Student: Which surface of the target does this binder cover?

Tutor: The site is a patch of helices and adjoining loops on a bacterial GTP pyrophosphokinase, with a mix of hydrophobic and polar side chains. All structures and binding outcomes here are computed predictions, not experimental measurements.

Student: The target sequence is: MSTLEKAIGIACKAHKGKKDKAGTSYILHPLRVMMRMDSPREMMVAVMHDVVEDSEKWTLQKLNDEGFDQEVIKAIDALTKRGEETYMEFIERVSQNKIGIKVKLADLEDNMNIMRLGNLTEKDVARIDKYHHAWRFLRKDLQED

The starting minibinder, 63 residues long, is: EFDYLEAVFKAIDENGEIDEEAFEELLENFPPDERAEIEEIAELLAPAFRRYAEEQSRKRRRR

Backbone model:
């Protein structure tokens, strides 16, 4: 049985105790991304978008076993970077999935919110530049569709 | 054992309204440092449930 409540529970357990760069509970990031979505399916993808990447416990197969539909699974797969991909190869793969595009845009926007960062390091600036490039690329795909 | 997510879900009704008395009672089961996180989660979830309920009402029909 697949529900928004189950997806939120999985994300909370998968990220329990994890902190972001500002020292805040990491779970707040996927929750904020979820709040940017319009449908339950989009919300489930958003809140779980890092679960497979960040947790040894959760795989795409395990999400399938929990009863999430294939559109959710495919979108989460699209949002899970693979070890051999460059960042832009990953972003191009995300662009092939409508839900993936929407979730990744919100993810990038949340990650570029510098007001939640303490001090901006050179690494932070470089990361923000990379994120902004990806964001511009994906916005073109969203507007076309 | 009690999961703080279960406590949050019990405190939020189908329309995204928080039963504050029930929520405060459930929070008493958790250490003070965990309460802040639980409150932040509830502040995000309640509007999500409210927006979901409003969308279902609009799609079903408005009358």
């Amino acid at each position: 049985m697949s529900t928004l409540e189950k997806a939120i529970g999985i994300a909370c357990k998968a990220h329990k105790g994890k902190k972001d760069k500002a020292g805040t509970s990491y779970i707040l990031h996927p929750l904020r991304v979820m709040m940017r979505m319009d449908s339950p399916r989009e919300m489930m993808v958003a809140v779980m978008h890092d679960v497979v990447e960040d947790s040894e416990k959760w795989t795409l197969q395990k999400l399938n076993d929990e009863g999430f539909d294939q559109e959710v699974i495919k979108a989460i797969d699209a949002l899970t970077k693979r070890g051999e991909e460059t960042y832009m190869e990953f972003i191009e793969r995300v662009s092939q999935n409508k839900i993936g595009i929407k979730v990744k845009l919100a993810d990038l926007e949340d990650n570029m919110n510098i007001m939640r960062l303490g001090n901006l390091t050179e690494k932070d600036v470089a990361r923000i530049d990379k994120y902004h490039h990806a964001w511009r690329f994906l916005r073109k795909d969203l507007q076309e569709d | 054992e009690f999961d703080y997510l279960e406590a949050v879900f019990k405190a939020i009704d189908e329309n995204g309204e928080i039963d504050e008395e029930a929520f405060e009672e459930l929070l008493e089961n958790f250490p003070p440092d965990e309460r802040a996180e639980i409150e932040e989660i509830a502040e995000l979830l309640a509007p999500a449930f409210r927006r979901y309920a409003e969308e279902q009402s609009r799609k079903r029909r408005r009358r």

In the first trial, does the binder replacement R61N tighten or loosen binding?

Tutor: Seemingly neither, by the prediction, so the start remains the running best. Position 61 lies near the end of helix 3. Neither version docks reliably, which leaves no contacts to compare.

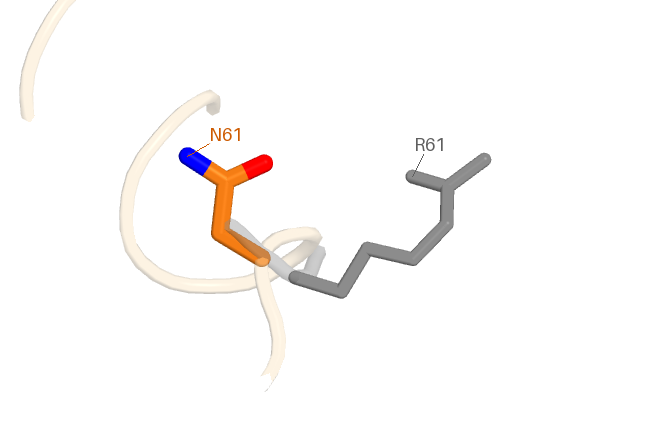
R61N, with the old binder laid onto the new pose, the old side chain gray and the new orange; target residues, blue in close-ups, are too distant to appear. Each close-up shows one of several predicted models, with close polar atoms joined by dashes; some don't hold up in repeat predictions, and the text doesn't count them.

Student: My colleague thinks E37R/E40Y/L45F binds more poorly than the running best. Is that true?

Tutor: Yes, the prediction agrees. These helix 3 replacements remove two negative charges and add an arginine and two aromatic rings. With the placement still uncertain, contacts cannot explain the loss.

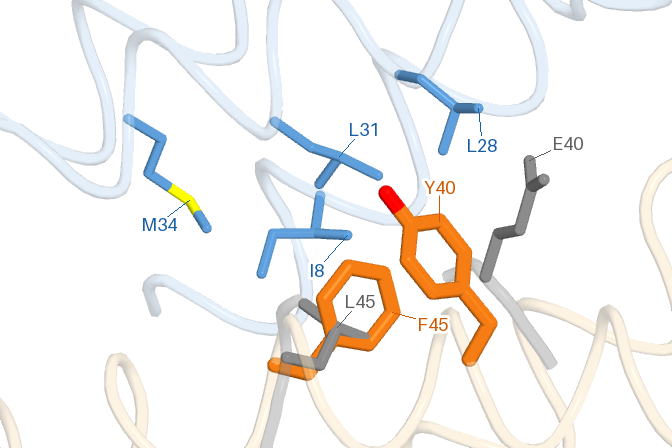
L45F and E40Y, with target I8, L28, L31 and M34.

Student: In which direction does E14P/R51K/E55M shift affinity?

Tutor: Upward; predicted affinity rises, and this becomes the running best. The binder now has a defined placement. On helix 3, K51 hydrogen-bonds to the backbone of target M35 and M37, while M55 rests against target D38, S39, P40 and M43. P14, in a loop, makes no lasting contact. Lysine suits exposed backbone carbonyls, and methionine may relieve repulsion near target D38, but the three replacements come together, so none gets sole credit.

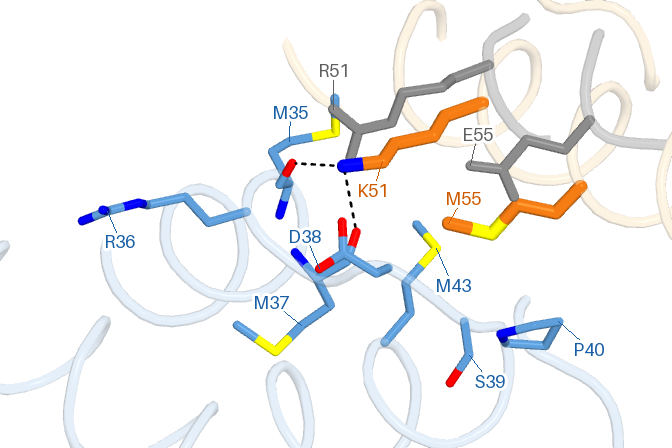
R51K and E55M, with target M35 through P40 and M43.

Student: Does A48G improve recognition of the target?

Tutor: No, predicted recognition worsens. Binder A48, in helix 3, only grazes target M34, M35 and M43, yet with glycine the binder no longer settles reliably. In this sequence, the methyl group may be helping to fill space or steady the helix.

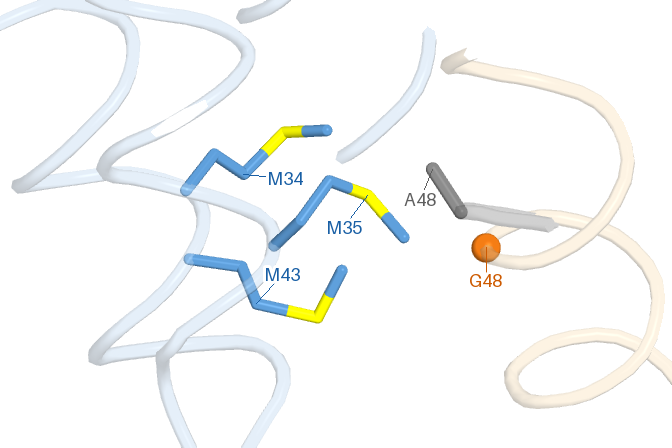
A48G, with target M34, M35 and M43.

Student: Does E24Q/A48G retain, exceed or fall short of the binding of the running best?

Tutor: It is predicted to fall short. Binder E24, in helix 2, has no persistent target contact, and the placement again becomes uncertain. The result resembles A48G alone, with no sign of rescue by E24Q.

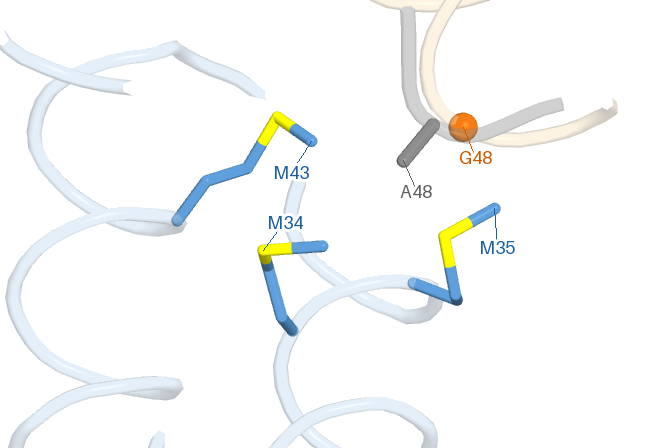
A48G in the E24Q/A48G variant, with target M34, M35 and M43.

Student: Would P47A bind less well than the running best?

Tutor: No, it is expected to bind better, and it is carried forward. Proline and alanine both just brush target M35. Elsewhere, binder A48 now packs against target M34, while binder L5 loses target C12. Proline lacks the backbone NH that a helix uses for hydrogen bonding, so alanine plausibly lets helix 3 sit more regularly.

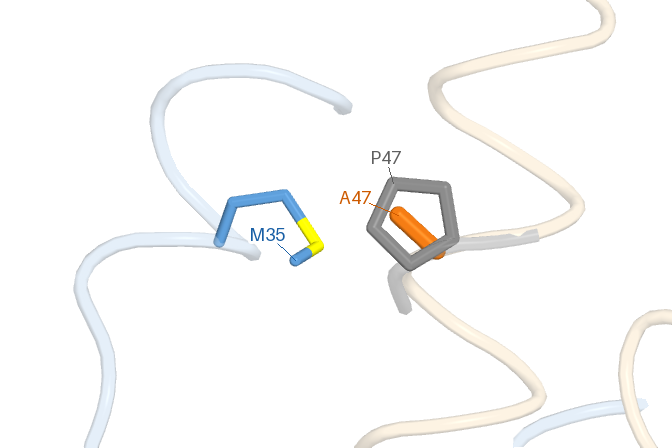
P47A, with target M35.

Student: With L44F/F49I, is binding tightened or loosened?

Tutor: Loosened, by the look of the model. In helix 3, L44 lies against target L31, whereas F44 spreads across L28, L31, R32 and M35. Binder F49 packs against target E5 and I8, but I49 hardly reaches E5. On helix 1, Y4 loses its hydrogen bond to target S25, and L5 trades target I27 for C12. The larger ring may shift the binder, though neither replacement is tested alone.

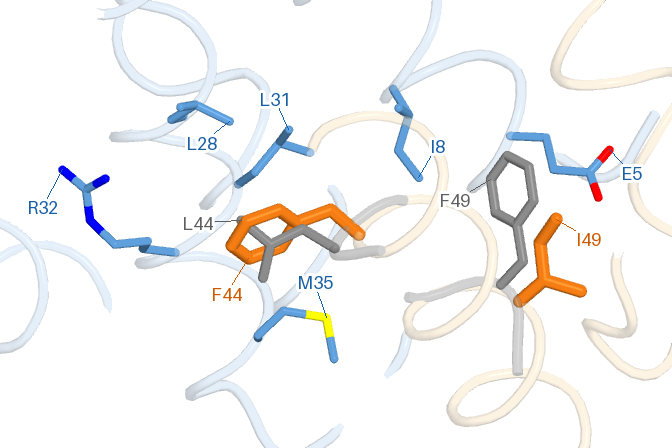
L44F and F49I, with target E5, I8, L28, L31, R32 and M35.

Student: Is E37H/I41L a poorer binder than the running best, as my colleague suspects?

Tutor: Yes, according to the prediction. Binder E37 contacts target T24 and S25, hydrogen-bonding to both the backbone and side chain of S25. H37 keeps the side-chain bond and reaches target L28, but loses the backbone bond and T24. One helical turn along, I41 fits against target I27 and L28, while L41 only skims them and L31. Either loss could matter, and binder L5 regaining target C12 does not compensate.

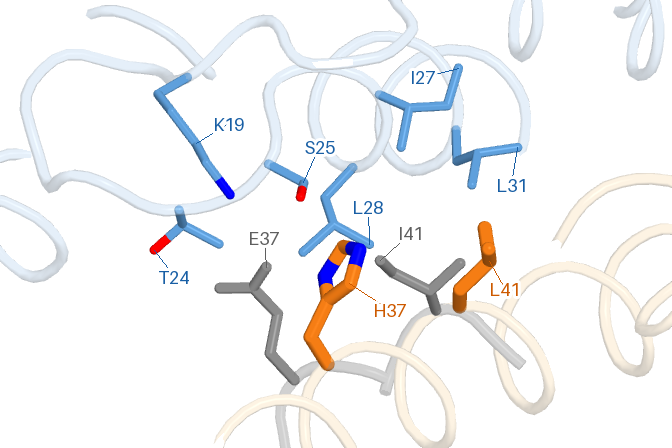
E37H and I41L, with target K19, T24, S25, I27, L28 and L31.

Student: Which way does L44S/A47H/F49V move affinity?

Tutor: Downward; predicted affinity drops sharply. Binder H47 engages target M35 more fully than alanine does. However, S44 has only glancing contact with target L31 and M35, and V49 loses target E5 and I8. Shrinking two hydrophobic side chains, and making one polar, probably leaves this greasy surface poorly covered.

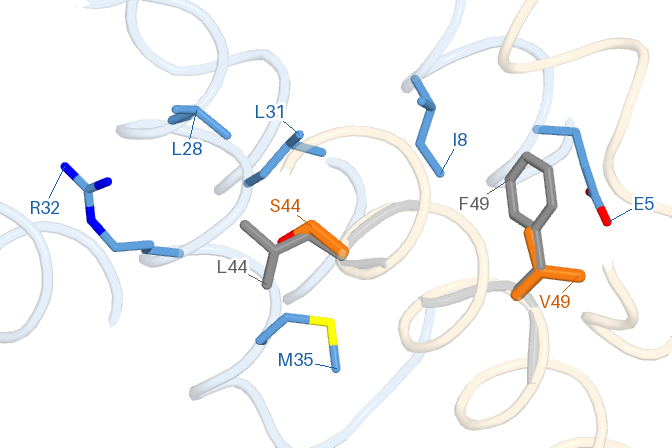
L44S and F49V, with target E5, I8, L28, L31, R32 and M35.

Student: Does E37Q confer better recognition?

Tutor: No; predicted recognition is about the same, so E37 stays. Glutamine keeps the packing against target T24 and S25 and the bond to the S25 backbone, though not the bond to its side chain. Binder L5 also picks up target C12. This suggests that the negative charge at position 37 is dispensable.

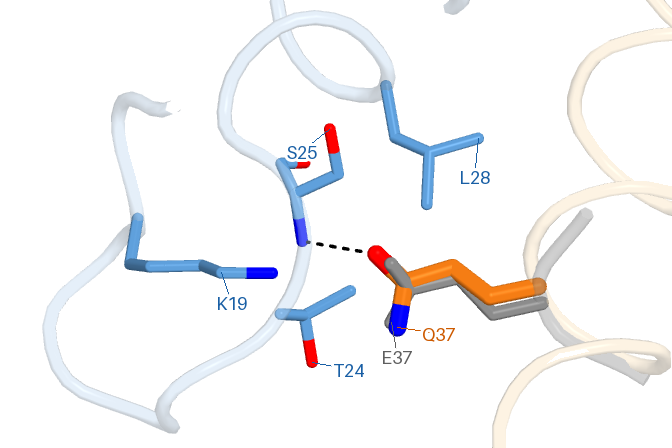
E37Q, with target K19, T24, S25 and L28.

Student: Does E1V/E37Q/L44F match, exceed or fall short of the running best?

Tutor: It falls far short in predicted binding. Binder position 1, on the terminal loop, has no stable contact either way. Q37 keeps both bonds to target S25, F44 again extends from target L31 to L28, R32 and M35, and binder L5 gains target C12. These contacts do not explain the drop. L44F is a suspect, appearing in two losing variants, but E1V cannot be excluded.

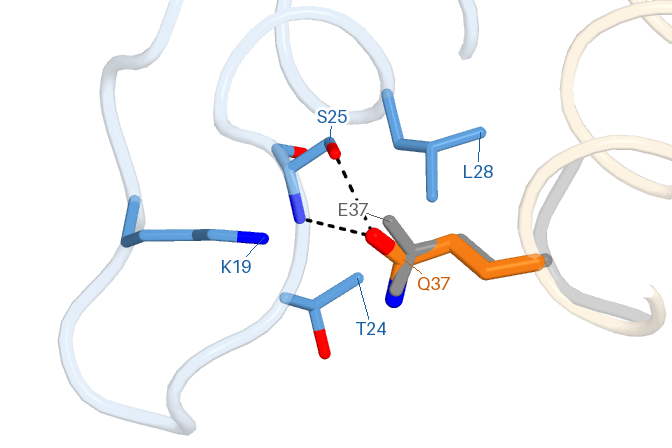
E37Q in the E1V/E37Q/L44F variant, with target K19, T24, S25 and L28.

Student: Would F49L bind the target less well?

Tutor: No, it is predicted to bind better, and it joins the running best. Leucine touches target E5 and I8 more lightly than phenylalanine, while binder L5 gains target C12. That contact also appears in losing variants, so it is not a sufficient explanation. Perhaps leucine fits more easily. Isoleucine and valine, both branched near the backbone, suit helices less well, but their trials include other replacements.

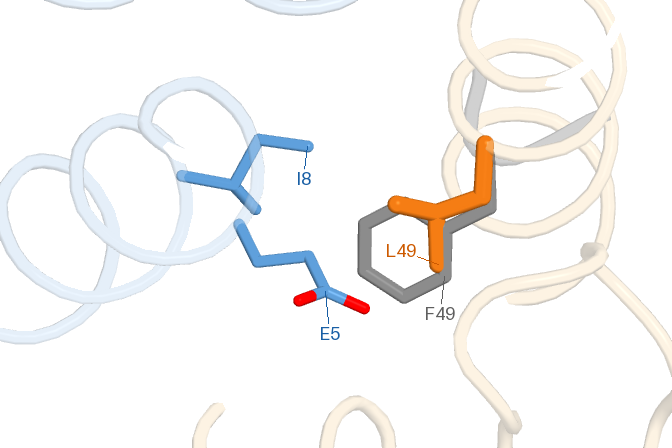
F49L, with target E5 and I8.

Student: Does K51I tighten or loosen binding?

Tutor: It loosens it in the model. Binder K51 hydrogen-bonds to the backbone of target M35 and M37 and lies against M43. Isoleucine merely grazes M35, and binder A47 loses its packing there too. A short, nonpolar side chain cannot donate those hydrogen bonds, which likely accounts for the loss.

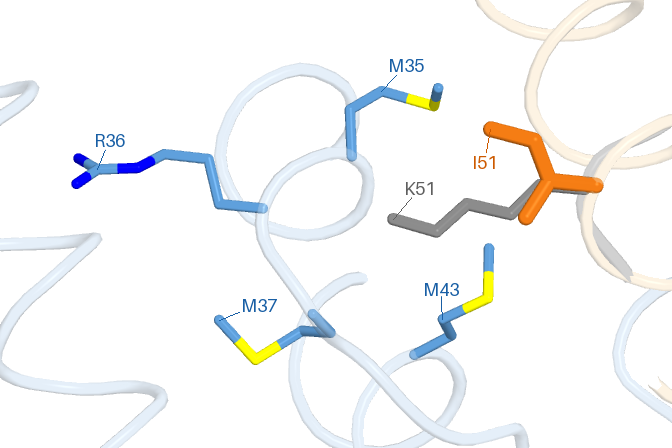
K51I, with target M35, R36, M37 and M43.

Student: My colleague expects D3A to bind more poorly than the running best. What is your view?

Tutor: The prediction agrees, by a large margin. D3, in the binder's opening loop, sits against target K16, whereas alanine holds no contact. Binder F2 takes up contact with K16, and binder F9 loses target G9. An acid beside that lysine may help anchor this end of the binder.

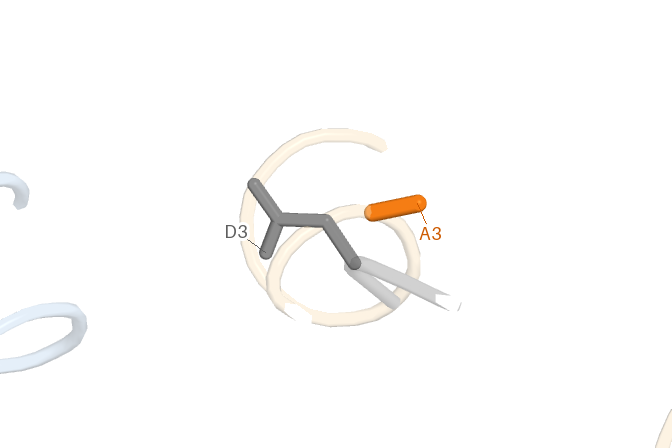
D3A, with the old binder laid onto the new pose and no target residue near enough to draw.

Student: In which direction does I41V/Y52I shift affinity?

Tutor: Steeply downward, as computed. Binder V41 only brushes target I27, L28 and L31, where isoleucine packs against the first two. Further along helix 3, Y52 spans target L4 and P40, but I52 keeps only L4. Both replacements shorten side chains facing hydrophobic residues, a plausible cause, though their shares cannot be separated.

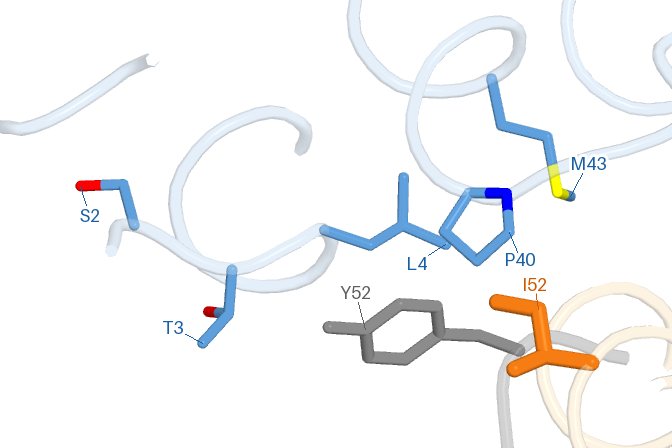
Y52I, with target S2, T3, L4, P40 and M43.

Student: Does L45M/A48G improve recognition?

Tutor: Yes, predicted recognition improves, and both replacements are kept. Binder M45 retains leucine's contact with target L31 and also reaches I8. G48 exchanges alanine's packing against target M34 for light contact with L4, M34, M35 and M43. Binder L49 now packs against target L4 and I8, and binder D3 forms a salt bridge with target K16. Since A48G loses in earlier trials, its effect may depend on context. With P47 gone and L49 and M45 present, glycine might allow a closer approach, or M45 might simply outweigh its cost.

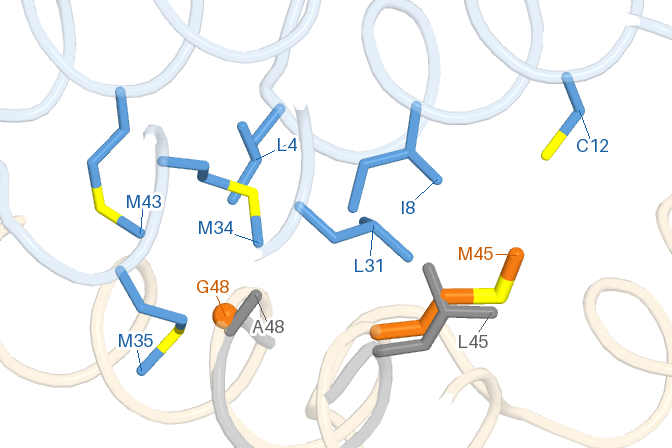
A48G and L45M, with target L4, I8, C12, L31, M34, M35 and M43.

Student: Which design is best overall?

Tutor: The one carrying E14P/L45M/P47A/A48G/F49L/R51K/E55M, which has a confidently modelled interface and is predicted to bind far better than the start. Its sequence is: EFDYLEAVFKAIDPNGEIDEEAFEELLENFPPDERAEIEEIAELMAAGLRKYAEMQSRKRRRR

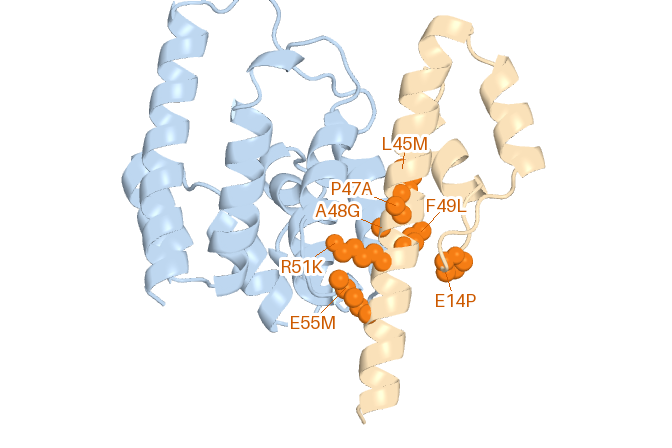
The final complex, with the target pale blue, the binder pale orange and side chains that differ from the start as orange spheres.

Student: What does this target want from a binder?

Tutor: The predictions favor a hydrophobic face on helix 3, with aliphatic I41, L44, M45 and L49 covering target L4, I8, I27, L28 and L31. Larger Y52 and flexible M55 reach the area around target P40, while binder L5 and F9 add packing from helix 1. Around the edge, they favor polar partners: an acid at position 3 for target K16, hydrogen-bonding side chains at 4 and 37 for target S25, and lysine at 51 for the backbone of target M35 and M37.

They disfavor proline at 47 and nonpolar replacements of D3 or K51. Variants that shorten 41 and 52, or put serine or phenylalanine at 44, also fare poorly, although that evidence comes from combined replacements. Glycine at 48 is favored only in the company of M45, A47 and L49.